The target is a bacterial nucleoside 2-deoxyribosyltransferase.

Target sequence: MAKIYVASSWRNSYQQDVVSFLRNEGHEVYDFTHPNGDMSYGFSWSSIDPNWKNWSTQQYKEALNHPIAQKGFDLDFNAMKWADVCVMVLPCGRSANTEAGWMKGAGKRVMVYSPKKEEPELMYKIYDFISDSMFRINDEINRV

Starting nanobody, numbered sequentially along the chain: EVQLVESGGGLVQAGGSLRLSCVASGIIVENHYMAWYRQPPGNERDWVATIFRSLISYADSVKGRFTVSRDNAKNTLYLQMNSLEPEDTATYYCWDRRNKIWGQGTLVTVSS

Predicted complex (target, then binder):
């Protein structure tokens, strides 16, 4: 089966079910909400500085090098490198779109799960498959 | 120990509606990959729809007309079939992928 990076948002209501579904299909799955297994883990800027919402661009740039930020980045980025397939679960934000784009540019396969209608995004033309069905996405993953 | 029992089939005129039920015992349907299949007379079983928790998928031939739902309190899966066509005539089966168990089926006949 495949090594899969699931890209989405913490607020996405389908993401946990997608992870469970793909694991039940026999895939190895990175879940960014549980990078070490049973325990939920979430990166938060407030763990670095409670005043993060008022940061200048320079403060933001410096915060990217903070050990807490580096840890969160390494967990996700190492998983992105480890995986062969990205499943991007809509709706999602800038992080998931950046992750999927990098993975496609790195020569990996990218599947887009769009369970509800979304405003069309022309740049998704670079991705390998878009469907409103995780069943069809799983079939596409297994084709190669 | 796992049993799936379909009901709600019958004779209906084209354009009509039916709701099928699949009552399960021995599993918690919310935690299983559950599906509806149908077998038209003299043909192989065709996939209709799947449900796993919040994830739902439909065959193109039924999309927009059929709706899968689940009542967790009754451990029951439903198939709401609207705008029925003669081509929907079949025995409808509920299926649990994990245990590879089928129900006995319920016959739906759509007359023109």
């Amino acid at each position: 089966m495949a090594k899969i990076y699931v890209a989405s948002s913490w607020r996405n209501s389908y993401q946990q079910d997608v992870v469970s579904f793909l694991r039940n299909e026999g895939h190895e799955v990175y879940d960014f909400t549980h990078p070490n297994g049973d325990m939920s883990y979430g990166f938060s800027w407030s763990s670095i500085d409670p005043n993060w919402k008022n940061w200048s661009t320079q403060q933001y740039k410096e915060a990217l090098n903070h050990p807490i930020a580096q840890k969160g980045f390494d967990l996700d980025f190492n998983a992105m490198k480890w995986a062969d397939v990205c499943v991007m679960v809509l709706p999602c934000g800038r992080s998931a779109n950046t992750e999927a784009g990098w993975m496609k540019g790195a020569g990996k396969r990218v599947m887009v799960y769009s369970p509800k209608k979304e405003e069309p995004e022309l740049m998704y033309k670079i991705y390998d498959f878009i469907s409103d069905s995780m069943f069809r996405i799983n079939d596409e993953i297994n084709r190669v | 120990e796992v049993q799936l029992v379909e009901s709600g089939g019958g004779l209906v005129q084209a354009g009509g509606s039916l709701r099928l039920s699949c009552v399960a015992s021995g599993i918690i349907v919310e935690n299983h990959y559950m599906a509806w299949y149908r077998q038209p007379p003299g043909n192989e079983r065709d996939w209709v729809a799947t449900i796993f928790r919040s994830l739902i998928s439909y065959a193109d031939s039924v999309k927009g007309r059929f709706t899968v739902s689940r009542d967790n309190a009754k451990n029951t899966l439903y198939l709401q079939m609207n705008s029925l066509e003669p081509e929907d005539t079949a025995t409808y089966y509920c299926w649990d992928r994990r245990n590879k168990i089928w129900g006995q089926g319920t016959l739906v006949t759509v007359s023109s």

All structures and binding changes here are computed rather than measured, with outcomes based on how a structure prediction model scores each interface.

The first mutant, Ser54Arg in the nanobody's CDR2 loop, is predicted to bind more weakly than the starting design, which remains the template. Serine rests against the target's Tyr14 and hydrogen-bonds to Asp17 through both backbone and side chain. Arginine keeps the Tyr14 contact and reaches the backbone of the target's Ser13, but gives up the bonds to Asp17. A side chain that takes up room without engaging that aspartate may be a poor trade.

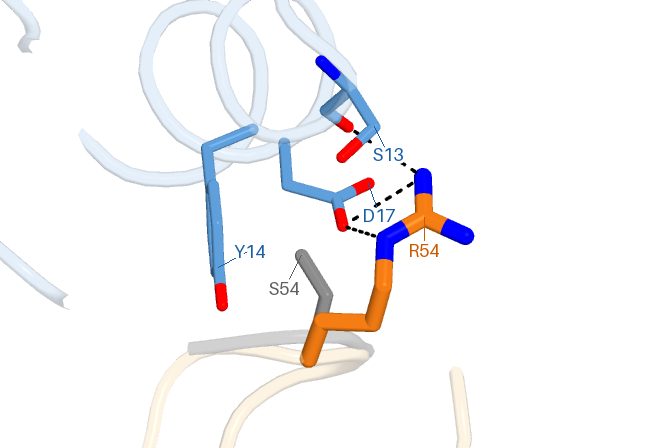
Ser54Arg beside Ser13, Tyr14 and Asp17, with the old side chain in gray, the new one in orange and target residues in blue. Throughout, dashed lines are the polar contacts of just the one model drawn; the text counts only contacts that most of the models share.

Ser57Thr, further along CDR2, is inferior by the score. The hydrogen bond to the target's Ser133 survives, but packing shifts from Phe135 to Ser133, and the binder's Tyr58 and Asp60 lose their links to the target's Arg136. Threonine's branch close to the backbone may nudge this stretch out of position.

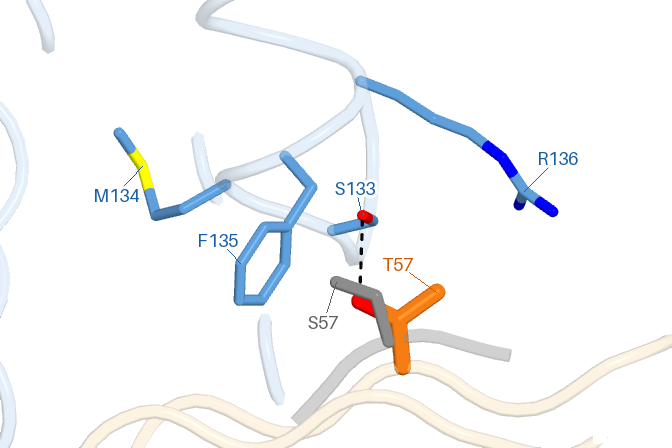
Ser57Thr with target residues Ser133, Met134, Phe135 and Arg136.

Leu55Met, also in CDR2, is expected to reduce affinity. Leucine nestles into a largely hydrophobic target patch formed by Val18, Phe21, Tyr113 and Met134, with Asp17 alongside. Methionine picks up Phe135 but lets go of Val18 and Tyr113, while the binder's neighboring Ser54 loosens its hold. The longer, unbranched chain seems to match the patch less well.

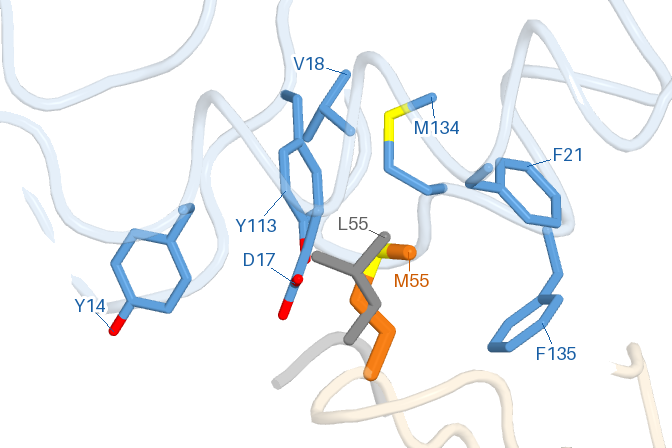
Leu55Met among target residues including Val18, Phe21, Tyr113 and Met134.

With Ser54Leu, the nanobody is less likely to bind, by the model. Leucine lies against the target's Ser13, Tyr14 and Asp17 and preserves the backbone hydrogen bond, but it has no hydroxyl to offer Asp17. The extra packing apparently does not pay for placing a greasy group beside a carboxylate.

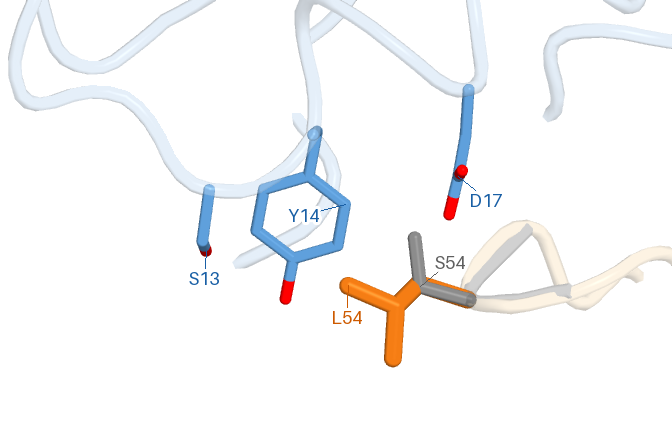
Ser54Leu next to the target's Ser13, Tyr14 and Asp17.

Ser54Gly leaves predicted binding about the same, so the template keeps serine. Glycine retains only the backbone bond to the target's Asp17. Elsewhere, the binder's Phe52 and Leu55 gain packing, while Tyr58 and Asp60 disengage from the target's Arg136. The serine hydroxyl is evidently dispensable in this case, perhaps because glycine's flexibility lets the loop settle differently.

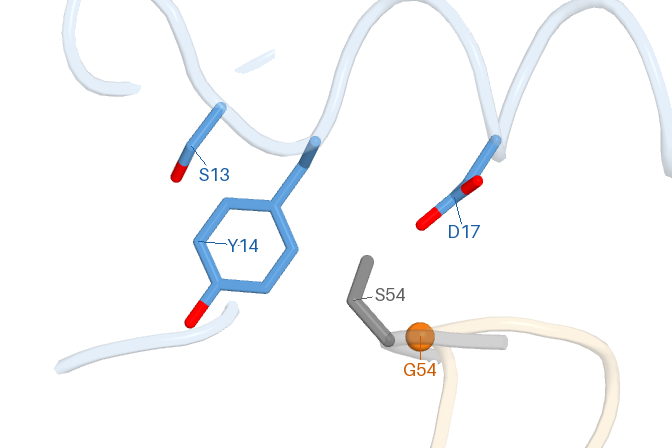
Ser54Gly and nearby target residues Ser13, Tyr14 and Asp17.

The substitution Ser54Ala is predicted to destabilize the complex. Like glycine, alanine keeps just the backbone bond to the target's Asp17, and the binder's Phe52 and Leu55 make the same gains. The contacts do not explain why it fares worse, though alanine has neither serine's hydroxyl nor glycine's backbone freedom.

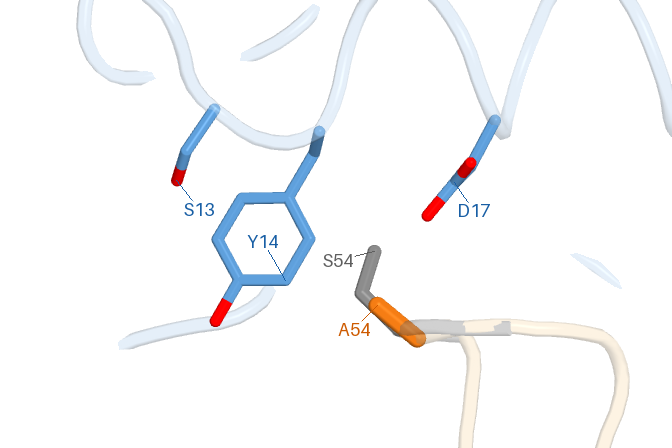
Ser54Ala shown with Ser13, Tyr14 and Asp17 of the target.

Phe52Tyr, in CDR2, is predicted to bind more tightly and becomes the new template. The ring still leans on the target's Phe21, and the residue now also touches Ser20 and forms hydrogen bonds with Ser20 and Asn24. Tyrosine probably suits this helix because it can serve an aromatic residue and its polar neighbors at once.

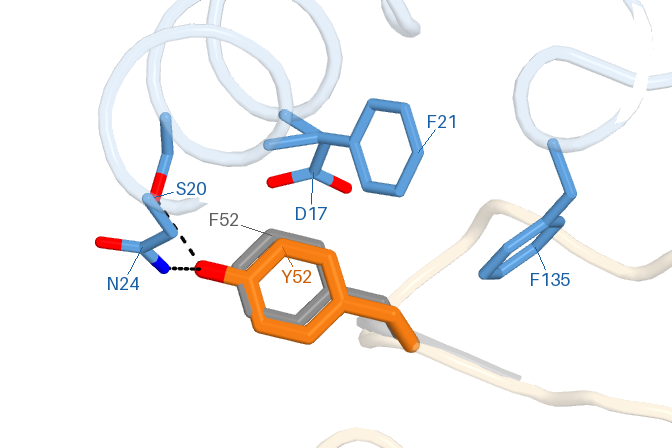
Phe52Tyr with the target's Asp17, Ser20, Phe21, Asn24 and Phe135.

On this template, Leu55Ala is far less likely to bind, by the model. The nanobody can no longer be placed reliably on the target, so there are no new contacts to inspect. A lone methyl group presumably cannot fill the space that leucine occupies among the target's Val18, Phe21, Tyr113 and Met134.

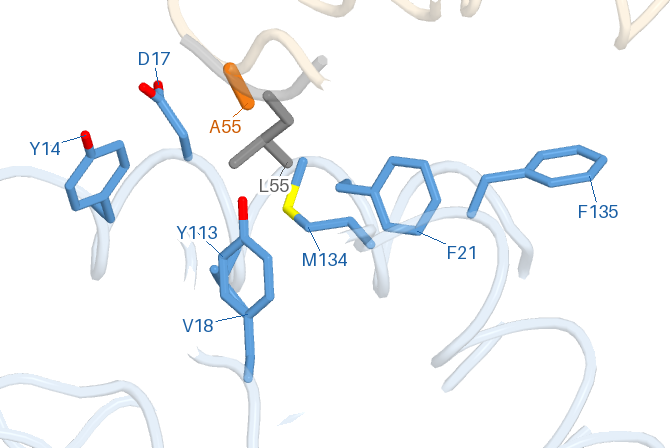
Leu55Ala amid target residues including Val18, Phe21, Tyr113 and Met134.

Ser57Asp is expected to enhance affinity, and it is carried forward. Aspartate keeps serine's hydrogen bond to the target's Ser133 and its contact with Phe135, then adds packing against Ser133 and Arg136 and a salt bridge to that arginine. The binder's Leu55 also gains contact with Phe135. The likely benefit is a complementary charge added without sacrificing the existing hydrogen bond.

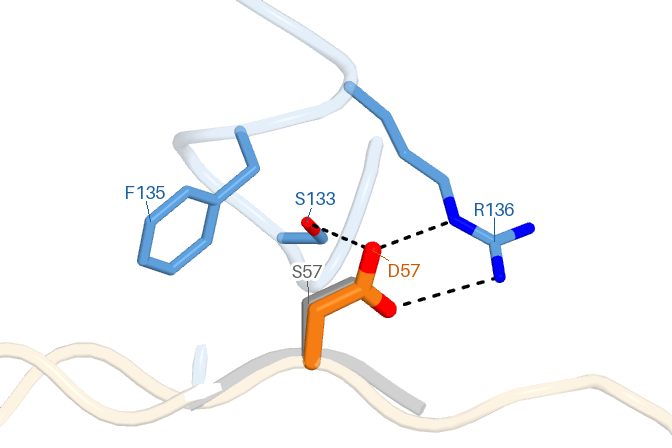
Ser57Asp beside the target's Ser133, Phe135 and Arg136.

Ile56Val makes no appreciable difference to the score and is not adopted. Either side chain only grazes the target's Asp132, Ser133 and Phe135. Although this CDR2 position lies between closely engaged residues, it seems to have little to lose from being trimmed.

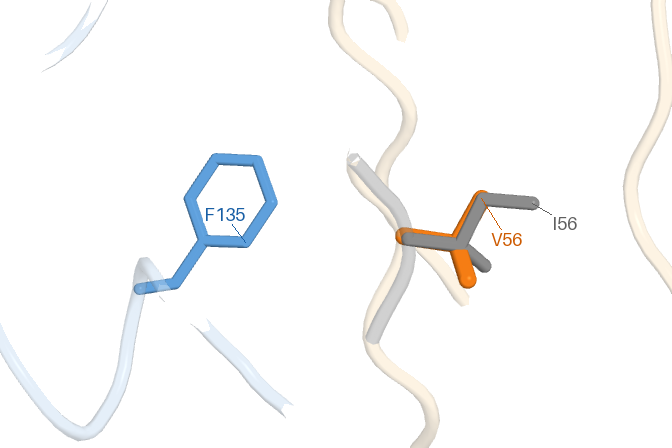
Ile56Val near the target's Phe135.

The double mutant Tyr33Gln/Arg98Lys is superior by the score, and both substitutions join the template. In CDR1, Tyr33 contacts the target's Phe21 and Phe135 and hydrogen-bonds to Glu25, whereas glutamine keeps only Phe135. Position 98, in CDR3, has no consistent contact with the target as either arginine or lysine. Meanwhile, the binder's Tyr52 gains packing against Phe135, and Asp57 ends up near the target's like-charged Asp132. These shifts do not clearly explain the improvement, and neither substitution can be credited alone.

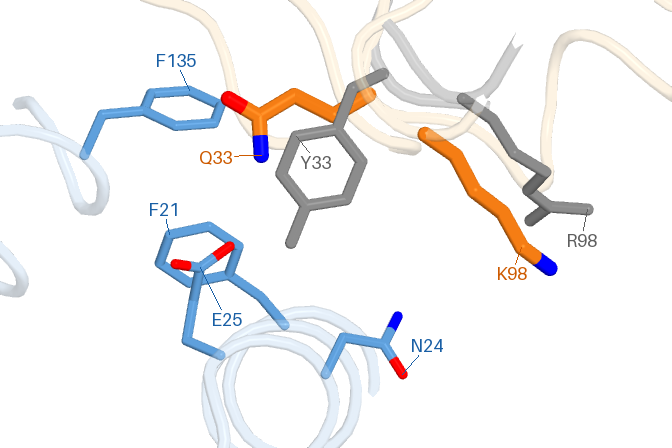
Tyr33Gln/Arg98Lys with target residues Phe21, Asn24, Glu25 and Phe135.

Predicted affinity holds roughly steady with Tyr58Phe in CDR2, and tyrosine stays. Both residues hydrogen-bond to the target's Arg136 through their backbone, an interaction that does not need the ring's hydroxyl.

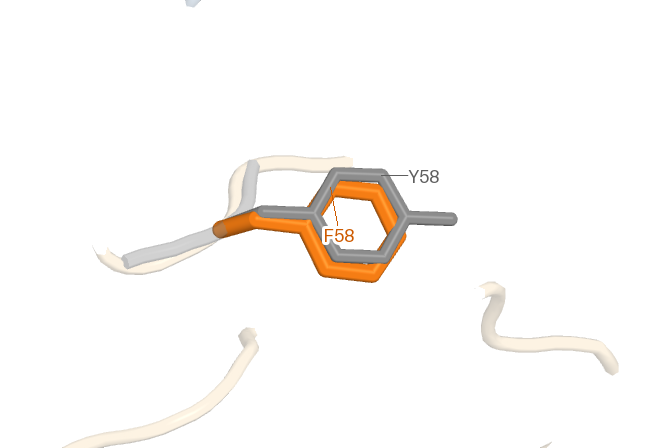
Tyr58Phe, with no target residue close enough to be drawn.

Leu55Glu/Tyr58Arg is predicted to destabilize the complex severely. In the template, Leu55 fills the target's hydrophobic patch and Tyr58 bonds to Arg136, but the mutant yields no trustworthy bound arrangement for comparison. Burying glutamate's charge in that patch is a plausible cause. The new arginine could also be repelled by Arg136, and the pair does not separate these effects.

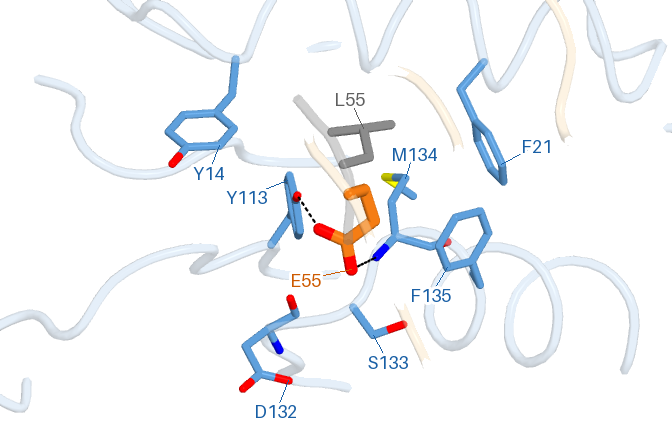
Leu55Glu among target residues including Phe21, Tyr113, Met134 and Phe135.

Tyr58Asp is about as likely to bind as the template, by the model, and is set aside. The backbone bond to the target's Arg136 persists, but the new carboxylate forms no salt bridge with it. The binder's framework residue Lys63 loses its salt bridge to the target's Asp132 and sits closer to Arg136, at no evident net cost.

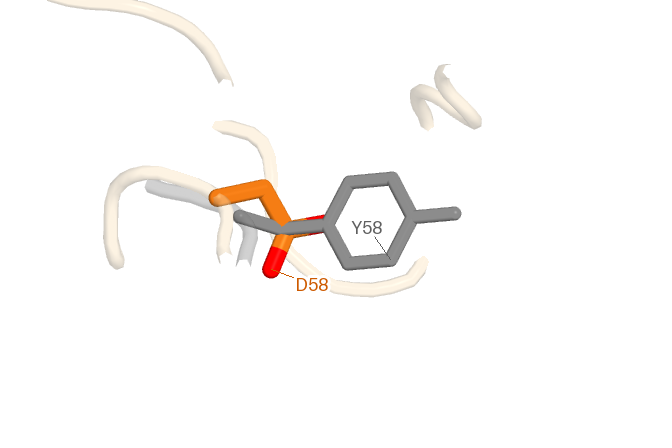
Tyr58Asp, with no target residue within drawing range.

Asp57Leu is expected to reduce affinity sharply. Leucine still touches the target's Phe135 and Arg136, but it can form neither the hydrogen bond to Ser133 nor the salt bridge. The binder's Tyr58 and Asp60 also lose Arg136, and Leu55 slips off the target's Val18. Aspartate and leucine have similar shapes, which suggests that polarity and charge are what hold this region together.

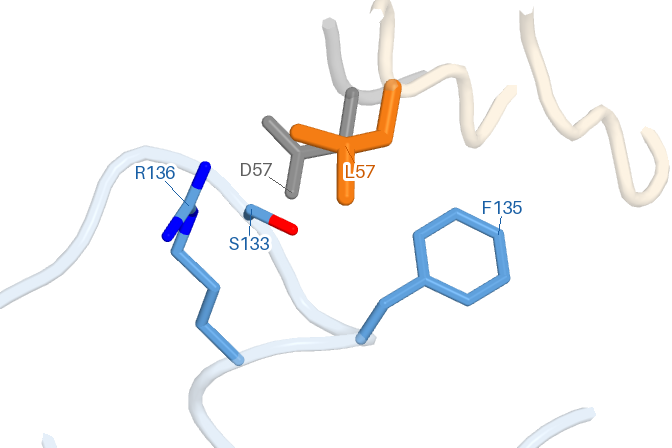
Asp57Leu alongside Ser133, Phe135 and Arg136 of the target.

The Leu55Trp mutant is predicted to bind much more weakly. Tryptophan reaches most of leucine's partners but misses the target's Tyr113. Next to it, the binder's Arg53 stops packing against the target's Asp17, and Ser54 loses both its Tyr14 contact and its backbone bond to Asp17. The bulky indole probably fits only by displacing the surrounding loop.

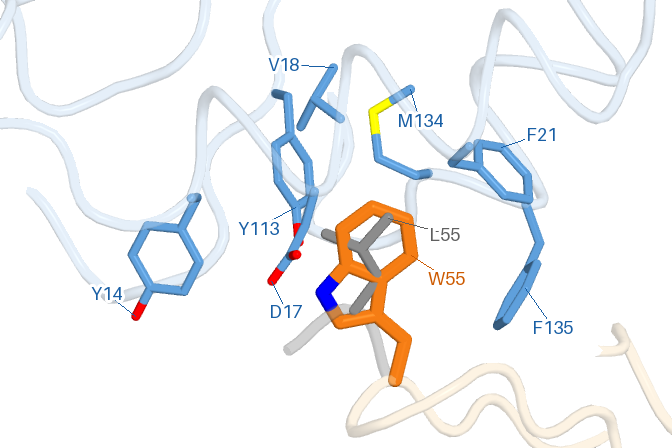
Leu55Trp with target residues including Tyr14, Asp17, Phe21 and Tyr113.

Tyr58Gln comes out about level by the score, leaving the template as it is. Glutamine makes the same backbone bond to the target's Arg136 as tyrosine, which supports the idea that this position contributes mainly through its main chain.

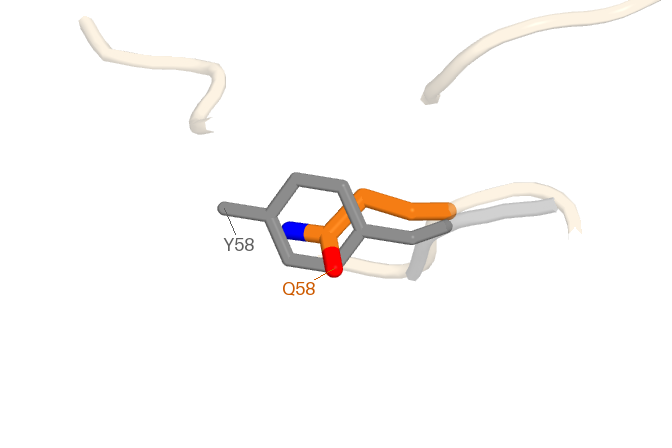
Tyr58Gln, with no target residue near enough to appear.

The best design overall is Tyr33Gln/Phe52Tyr/Ser57Asp/Arg98Lys. It is predicted to bind far more tightly than the starting nanobody, and its interface is modelled with confidence.

Final sequence: EVQLVESGGGLVQAGGSLRLSCVASGIIVENHQMAWYRQPPGNERDWVATIYRSLIDYADSVKGRFTVSRDNAKNTLYLQMNSLEPEDTATYYCWDRKNKIWGQGTLVTVSS

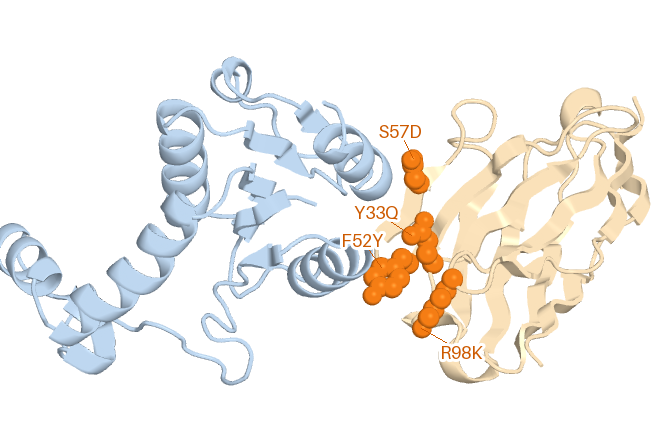
The whole final complex, with the target in pale blue, the binder in pale orange and side chains that differ from the start as orange spheres.

Against this target, the predictions favor an interface carried by CDR2, with a closely fitted hydrophobic center and polar partners around it. The center is the binder's Leu55, set among the target's Val18, Phe21, Tyr113, Met134 and Phe135. Position 52 does better with tyrosine, whose ring meets Phe21 while its hydroxyl can reach Ser20 and Asn24. Position 57 prefers aspartate, which engages both Ser133 and Arg136. Position 54 suits serine, bonded to the target's Asp17, and also tolerates glycine.

Around this core, the binder's Arg53, Asp60, Lys63 and Arg97 form salt bridges with the target's Asp17, Arg136, Asp132 and Glu25, respectively, though no substitution tests them directly. Gln33 and Lys98 are favored as a pair. There appears to be room for variation at position 56, which accepts valine, and at position 58, where aromatic, acidic and neutral polar side chains fare alike.

The predictions argue against shrinking, lengthening or enlarging Leu55, and probably against giving it a charge. They also disfavor threonine or leucine at position 57 and alanine, leucine or arginine at position 54, even when the new side chain picks up contacts of its own.